The target was dynein light chain Tctex-type 1 from Eucestoda.

Target sequence: MDEGEGQEQAAAFSSIEAAAVLKDTVALCLGKHEFCPCKIEQWTSGIIDQCLIQLAKLNRPFKYIVTCVIMQKNGTSLHTASSCYWDTNTDGSCTVKWENKTMYCIVTCFGLSI

Starting nanobody, numbered sequentially along the chain: QVQLQESGGGLVQPGGSLRLSCAASGLTLKDYVMGWFRQAPGKEREFVAMIEGSVGDTDYADSVKGRFTISRDNGKNTVYLQMDSLKPEDTAVYYCAAGDWARKNNFRKGEGFSWGQGTQVTVSS

Predicted structure:
């Protein structure tokens, strides 16, 4: 029953697990704020740092890269993409799109198996 | 092990100022919600102020807004409470508290936290 509790069988990146971390972190950081150009640098840095801390608490054997974009809602669009040359069997990524009335926040996590 | 050491309390006249310090060990400030509570004789411990680690948001009890300022120095792993325009009603033991960042919306309730030993602030003429 209790076979491989936290063992080698959990080596592949879980986009579901990571996305939950990213989504919760962004909501806790930005959930009561409106877009403010004076605070954007502080917010992006804080979100990235906290995502990394919360991802590390999952205690999975991964290196993480986190990016964060905050964009004011002003009628324009933003398109982003990424591509990775890595181990497609174990490595992965996920992107969370969060928004409120005044801004979008897009956070992407890349996980590379150790 | 998390340890919180308050300092800076004392006796001060109404209208005066004090600055409380809380030196933390066994934690990194950016991973936590840090704050201050106070307890006057015969009363329940009440929330005073908080600062959360990720984006540096602050919050204050209504009774101290505009008079008290919470801040932090991550390099010294220390949280401060600048108390200005002190009133006799501010007389209390002030406690530093540290809570899990992921549960920061519950910090005002004072549940599940590490606490310091407290420092006495007395405001009297």
């Amino acid at each position: 029953m209790d076979e491989g509790e936290g063992q080698e069988q959990a080596a592949a990146f879980s986009s579901i697990e990571a996305a939950a971390v990213l989504k919760d972190t962004v909501a806790l950081c930005l959930g009561k704020h409106e877009f403010c150009p004076c605070k954007i640098e502080q917010w992006t840095s804080g979100i990235i740092d906290q995502c990394l801390i919360q991802l590390a608490k999952l205690n999975r054997p991964f290196k993480y890269i986190v990016t964060c974009v905050i964009m004011q809602k002003n009628g324009t669009s933003l398109h982003t993409a990424s591509s990775c040359y890595w181990d497609t069997n174990t490595d992965g990524s996920c992107t969370v799109k969060w928004e409120n009335k005044t801004m979008y926040c897009i956070v992407t996590c890349f996980g590379l198996s150790i | 092990q998390v340890q919180l050491q308050e300092s800076g309390g004392g006796l001060v006249q109404p209208g005066g100022s004090l600055r409380l310090s809380c030196a933390a060990s066994g934690l990194t400030l950016k991973d936590y919600v840090m704050g201050w509570f106070r307890q006057a004789p015969g009363k329940e411990r009440e929330f005073v102020a908080m600062i959360e680690g990720s984006v540096g948001d602050t919050d204050y009890a209504d009774s101290v807004k505009g008079r008290f300022t919470i801040s932090r120095d991550n390099g010294k792993n220390t949280v401060y409470l600048q108390m200005d325009s002190l009133k006799p009603e501010d007389t209390a033991v002030y406690y530093c508290a540290a809570g899990d960042w992921a549960r920061k919306n519950n910090f005002r309730k004072g549940e599940g936290f590490s606490w310091g030993q407290g420092t006495q602030v007395t405001v009297s003429s």

All structures and changes in binding described here came from computation, not from experiment.

## Variant 1

The binder mutations were D31->S in CDR1 and E52->D in CDR2. The starting design could not be placed reliably on the target, so neither old residue had known contacts.

Predicted binding was improved, and the pair became the running best. S31 grazed target I53 and K57, while D52 made no lasting contact. Such sparse contacts did not explain the gain, and neither mutation could be credited alone.

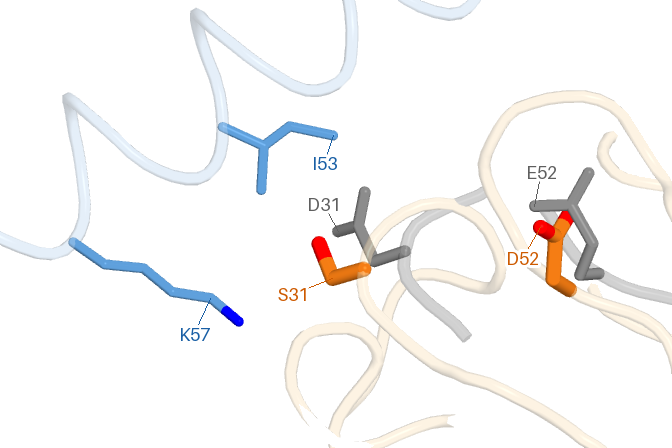
Binder D31->S and E52->D with target I53 and K57, showing old side chains in gray, new ones in orange and target residues in blue. Only one of the repeated predictions is pictured each time, with dashes for its possible hydrogen bonds; a bond that most other predictions lack is treated as absent in the text.

## Variant 2

G53->M in CDR2 was combined with K104->F in CDR3. G53 had brushed target Q50, while K104 had rested against target L28 and hydrogen-bonded to its backbone.

The pair was predicted to be very harmful and was dropped. The binder no longer had a reliable placement. Phenylalanine cannot donate lysine's side-chain hydrogen bond, and methionine may have crowded the space around glycine, so either could have been responsible.

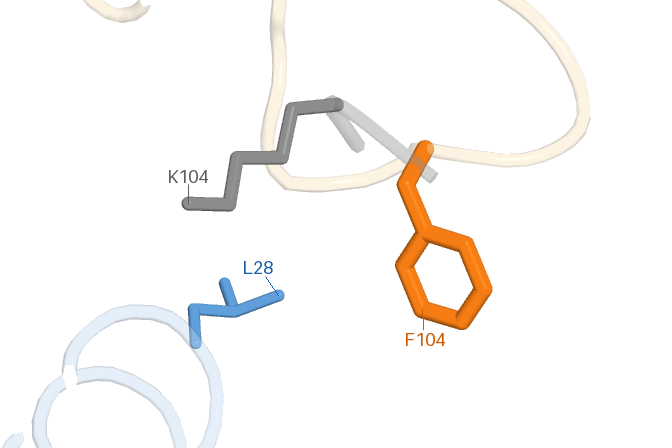
Binder K104->F beside target L28, with the variant laid onto the earlier design's pose.

## Variant 3

V55->M changed a CDR2 residue that had lain against target C29 and W43, its backbone hydrogen-bonded to target Q42.

This mutation improved predicted binding and entered the running best. M55 kept those contacts and also reached target G46 and I47. Elsewhere, binder S54 gained a hydrogen bond to target Q50 and binder D100 a salt bridge with target K57, though binder W101 lost contact with target Q54. The longer, flexible side chain probably filled this largely nonpolar helical patch better than valine had.

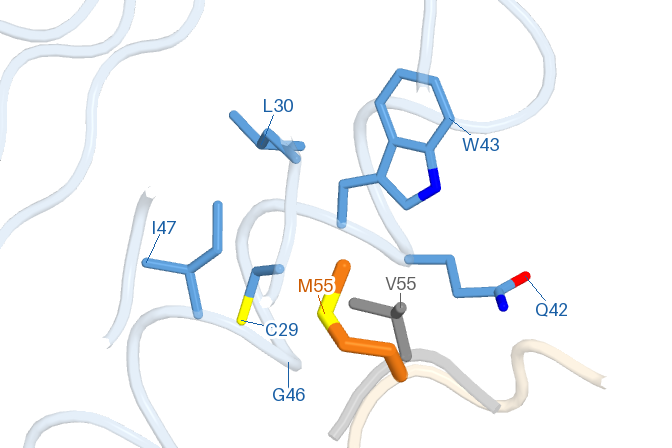
Binder V55->M among target C29, L30, Q42, W43, G46 and I47.

## Variant 4

The mutations were L29->F in CDR1, S54->T in CDR2 and F113->N in CDR3. Of the old residues, only S54 had steadily engaged the target, lying against Q50 and hydrogen-bonding to it.

Together they were predicted to be helpful, and all were carried forward. T54 kept the bond to Q50, added one to the backbone of target G46, and pressed against G46 and D49. Binder K30 also gained contact with target I53, while F29 and N113 made no steady contact. Threonine's methyl group plausibly added packing while preserving the hydroxyl, but its effect was not isolated.

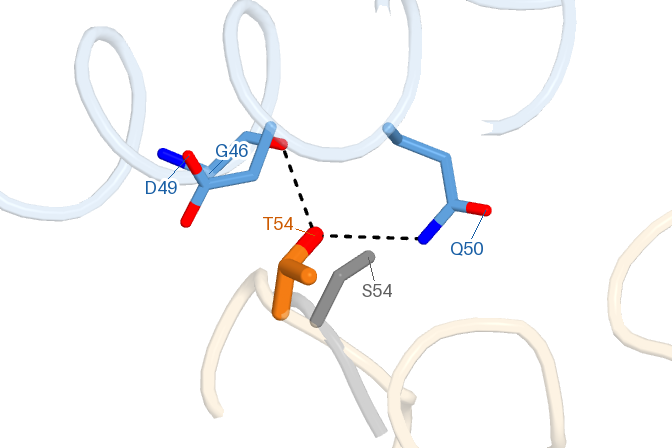
Binder S54->T with target G46, D49 and Q50.

## Variant 5

T54->D replaced the threonine that had touched target G46 and D49 and hydrogen-bonded to Q50 and the G46 backbone.

Predicted binding was reduced, so threonine stayed. D54 still touched G46 and bonded to Q50, and its backbone bonded to target Q42. However, it lost the bond to G46 and put a negative charge near target D49. Binder K30 lost contact with target I53, as did binder M55 with target I47. Repulsion between the aspartates was a likely cause.

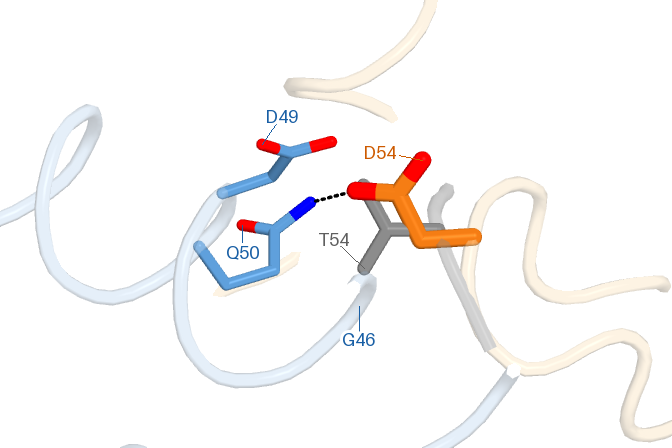
Binder T54->D with target G46, D49 and Q50.

## Variant 6

S31->D was paired with T54->V. S31 had skimmed target Q50, I53 and K57, while T54 had been hydrogen-bonded to target Q50 and G46.

The variant greatly reduced predicted binding and was set aside. D31 lay against target I53, and V54 touched G46 and Q50 without hydrogen bonding. Binder K30 lost its salt bridge with target D49 and its backbone bond to Q50, and binder D57 stopped resting against target H33. Valine has threonine's shape without the hydroxyl, suggesting that this group mattered, although D31 may have shared the blame.

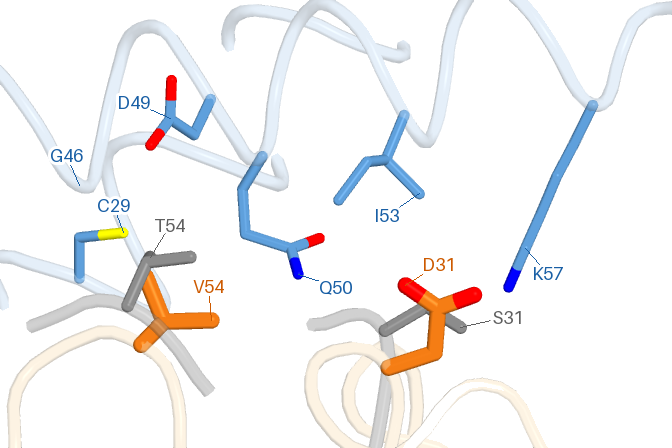
Binder T54->V and S31->D with target C29, G46, D49, Q50, I53 and K57.

## Variant 7

G53->A added a methyl group at a CDR2 position that had no steady target contact in the running best.

Predicted binding was improved, and this became the new running best. A53 only grazed target Q42. Binder K30 gained packing against target D49, and binder T54 against target Q50. Meanwhile, T54 lost its bond to target G46, binder M55 left target I47, and binder D57 lost packing against target H33. This mixed exchange did not clearly explain the gain, though alanine may have steadied the loop.

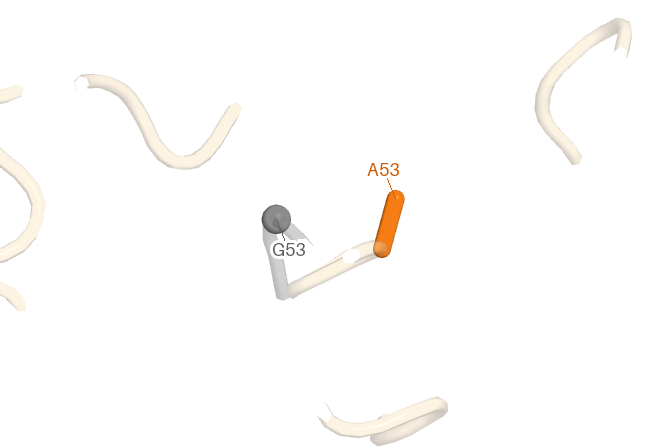
Binder G53->A, with the old binder laid onto the new pose and no target residue close enough to draw.

## Variant 8

K30->H in CDR1 came with G56->Y and D57->E in CDR2. K30 had touched target D49 and I53, salt-bridged with D49 and bonded through its backbone to Q50. G56 had brushed target K39 and Q42, and D57 had hydrogen-bonded to H33, in a target loop.

The combination was predicted to be very harmful and was not kept. H30 made only glancing contact with Q50 and I53, and Y56 with Q42. E57 lay against H33 and bonded to both H33 and target W43. Histidine is shorter than lysine and mostly neutral, so the lost salt bridge plausibly contributed, but the mutations were not separated.

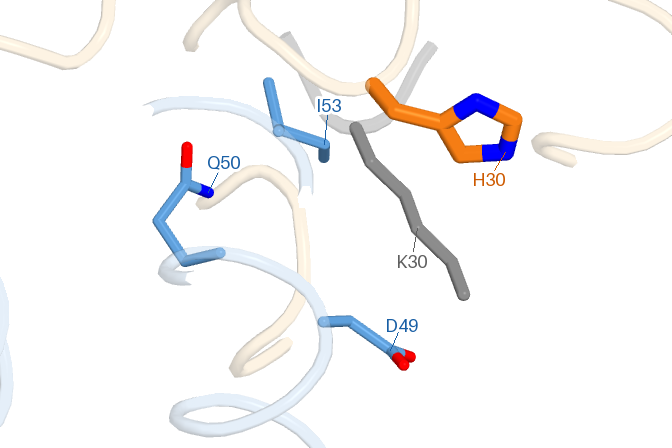
Binder K30->H with target D49, Q50 and I53.

## Variant 9

D100->E and K104->R lengthened CDR3 side chains without changing their charges. D100 had formed a salt bridge with target K57, and K104 had touched target L28 and bonded to its backbone.

Predicted binding was sharply reduced, leaving the running best in place. R104 preserved the L28 interactions, but E100 merely brushed K57. Binder K30 also lost packing against target D49. The salt bridge may have depended on aspartate's shorter reach, though a cost from arginine could not be excluded.

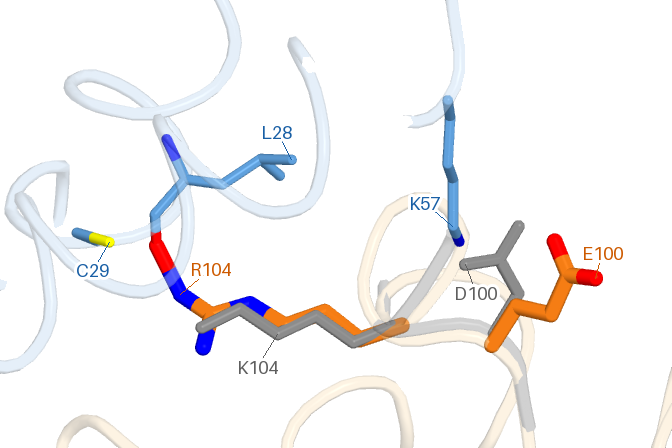
Binder K104->R and D100->E with target L28, C29 and K57.

## Variant 10

This variant combined M55->I in CDR2 with A102->L and K104->R in CDR3. M55 had covered target C29, W43 and G46, A102 had grazed target L28 and Q54, and K104 had bonded to the L28 backbone.

The set was predicted to be very harmful and was discarded. I55 kept C29 and W43 and made a backbone bond to target Q42, but missed G46. L102 met target D24 and Q54, and R104 touched L28 without the hydrogen bond. Isoleucine's shorter reach, leucine's polar surroundings and the missing bond were all possible causes.

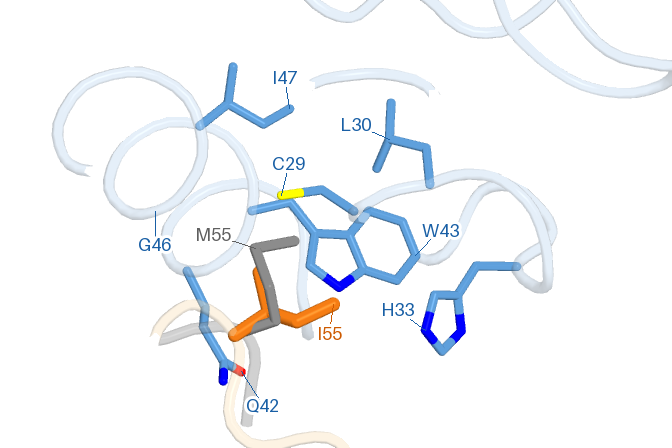
Binder M55->I among target C29, L30, H33, Q42, W43, G46 and I47.

## Variant 11

A53->G and M55->I in CDR2 were joined by G99->Q in CDR3. A53 had brushed target Q42, M55 had covered target C29, W43 and G46, and G99 had made no steady contact.

A large reduction in predicted binding ruled this variant out. Neither G53 nor Q99 engaged the target, and I55 again missed G46. Binder S31 gained packing against target I53, but binder K30 lost its packing against D49 and I53 and its backbone bond to Q50. Undoing the helpful alanine and shortening residue 55 probably both contributed.

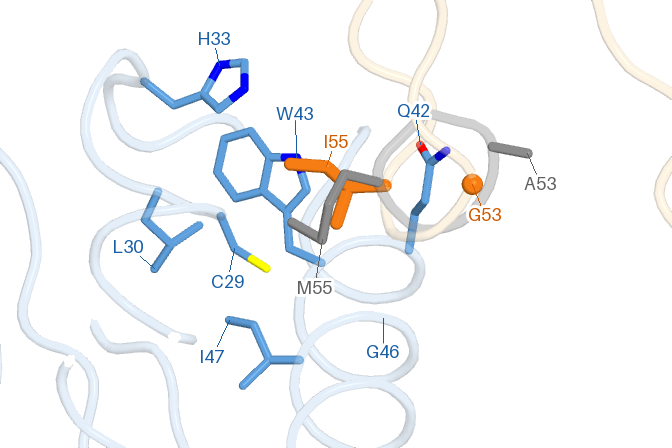
Binder M55->I and A53->G with target C29, L30, H33, Q42, W43, G46 and I47.

## Variant 12

The mutations were T54->S, M55->F and A102->Q. T54 had touched target G46 and Q50 and bonded to Q50, M55 had covered target C29, W43 and G46, and A102 had skimmed target L28 and Q54.

Predicted binding was greatly reduced, and none was retained. F55 spread further, adding target L30, H33 and I47, and Q102 hydrogen-bonded to target Q54. S54, however, lost the bond to Q50 and only grazed target C29, G46 and Q50. The rigid ring may have displaced its neighbour, or threonine's methyl may have been missed. Broader contact at residue 55 did not ensure a better design.

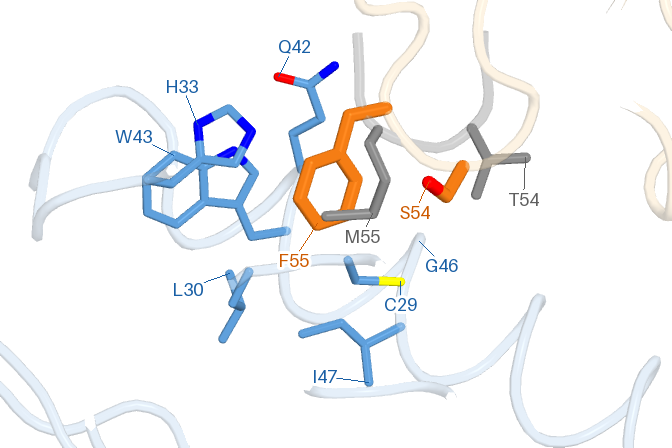
Binder M55->F and T54->S with target C29, L30, H33, Q42, W43, G46 and I47.

## Variant 13

D57->Q replaced the CDR2 aspartate that had hydrogen-bonded to target H33.

On its own, this mutation was predicted to be very harmful, so aspartate remained. Q57 made no lasting contact. Binder M55 gained a backbone bond to target Q42, while binder K30 lost packing against target D49. Both aspartate and the earlier glutamate had bonded to H33, suggesting that this histidine paired better with a carboxylate than with a neutral amide.

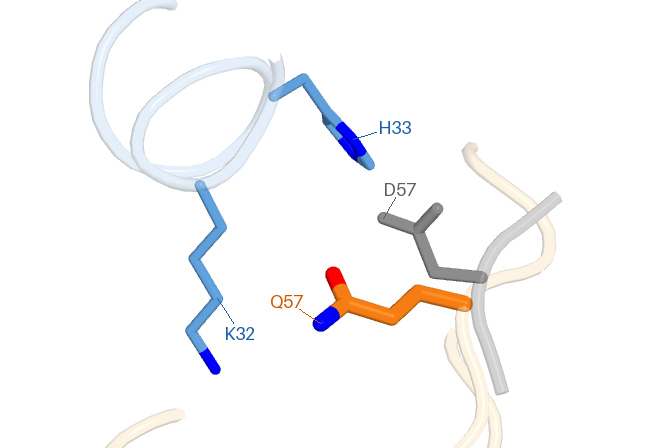
Binder D57->Q with target K32 and H33.

## Variant 14

G56->Q put a side chain on the CDR2 glycine that had brushed target K39 and Q42.

The mutation reduced predicted binding and was dropped. Q56 only grazed Q42. Binder T54 shifted its packing from target Q50 to D49 and regained its bond to target G46, binder M55 regained target I47, and binder K30 lost packing against D49. These exchanges gave no clear explanation, but the loop may have needed glycine's backbone freedom.

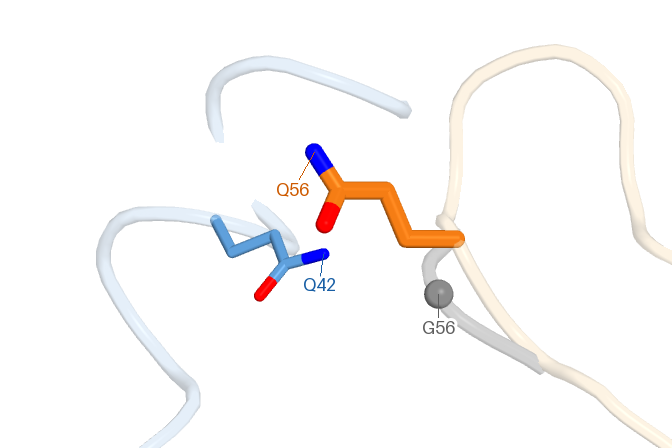
Binder G56->Q beside target Q42.

## Variant 15

S31->G removed a CDR1 side chain that had lightly touched target I53.

Predicted binding was essentially unchanged, and the running best kept serine. G31 made the same faint contact, so the serine hydroxyl probably contributed little.

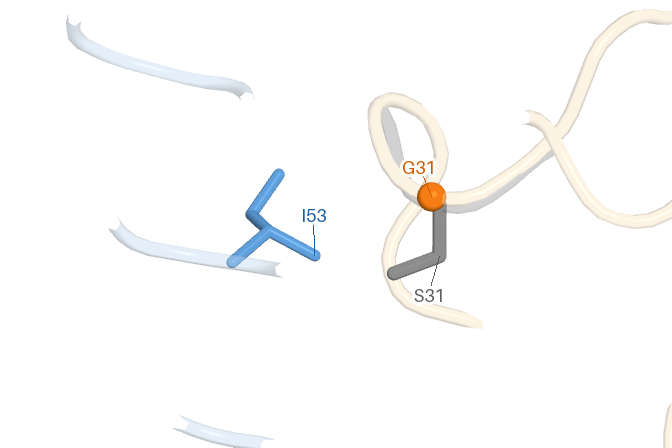
Binder S31->G beside target I53.

## Variant 16

W101->S replaced the CDR3 tryptophan that had lain across target T25, L28, C29 and Q50.

This was predicted to be very harmful and was rejected. The binder could no longer be placed reliably. The broad indole ring had probably anchored CDR3 on the target's helices, covering a surface that serine was too small and polar to fill.

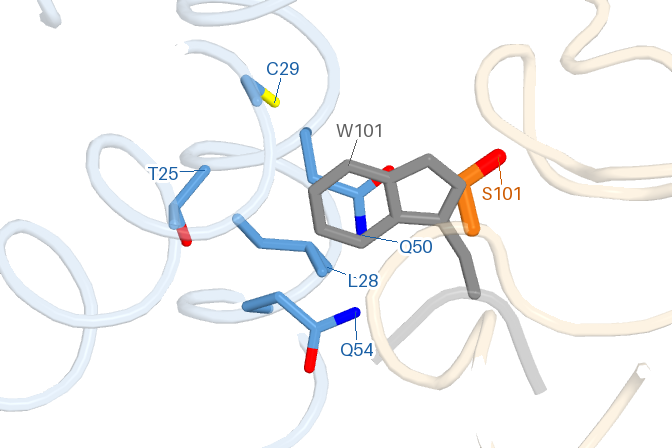
Binder W101->S with target T25, L28, C29, Q50 and Q54.

## The final design and what the predictions favored

Variant 7 was the overall best, carrying L29->F, D31->S, E52->D, G53->A, S54->T, V55->M and F113->N. Its predicted binding was greatly improved over the start, and its interface was modelled with confidence.

Final sequence: QVQLQESGGGLVQPGGSLRLSCAASGLTFKSYVMGWFRQAPGKEREFVAMIDATMGDTDYADSVKGRFTISRDNGKNTVYLQMDSLKPEDTAVYYCAAGDWARKNNFRKGEGNSWGQGTQVTVSS

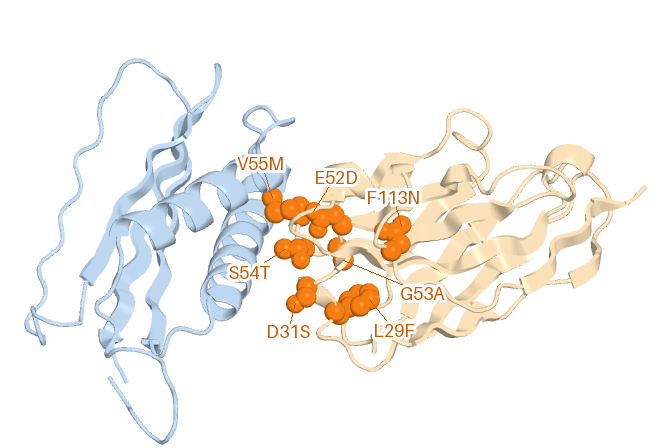
The whole final complex, with the target in pale blue, the binder in pale orange and side chains that differ from the start as orange spheres.

The predictions favored a nonpolar core on the target's helices. This meant a large aromatic residue, binder W101, over target T25, L28, C29 and Q50, and a long, flexible one, binder M55, against target C29, W43 and G46.

Around that core, they favored well-matched polar partners: binder T54 with target Q50, binder D57 with target H33, and binder K104 with the target L28 backbone. Salt bridges joined binder K30 to target D49 and binder D100 to target K57. The case for these last three binder residues rested on contacts and combined mutations only. Small residues suited binder positions 53 (alanine) and 56 (glycine), while position 31 accepted serine or glycine.

The clearest things to avoid were shrinking binder W101 to serine, replacing binder D57 with a neutral amide, enlarging binder G56, and placing an acid at binder position 54, beside target D49. Isoleucine or phenylalanine at binder position 55 and arginine at 104 also appeared only in variants with much weaker predicted binding, though never alone.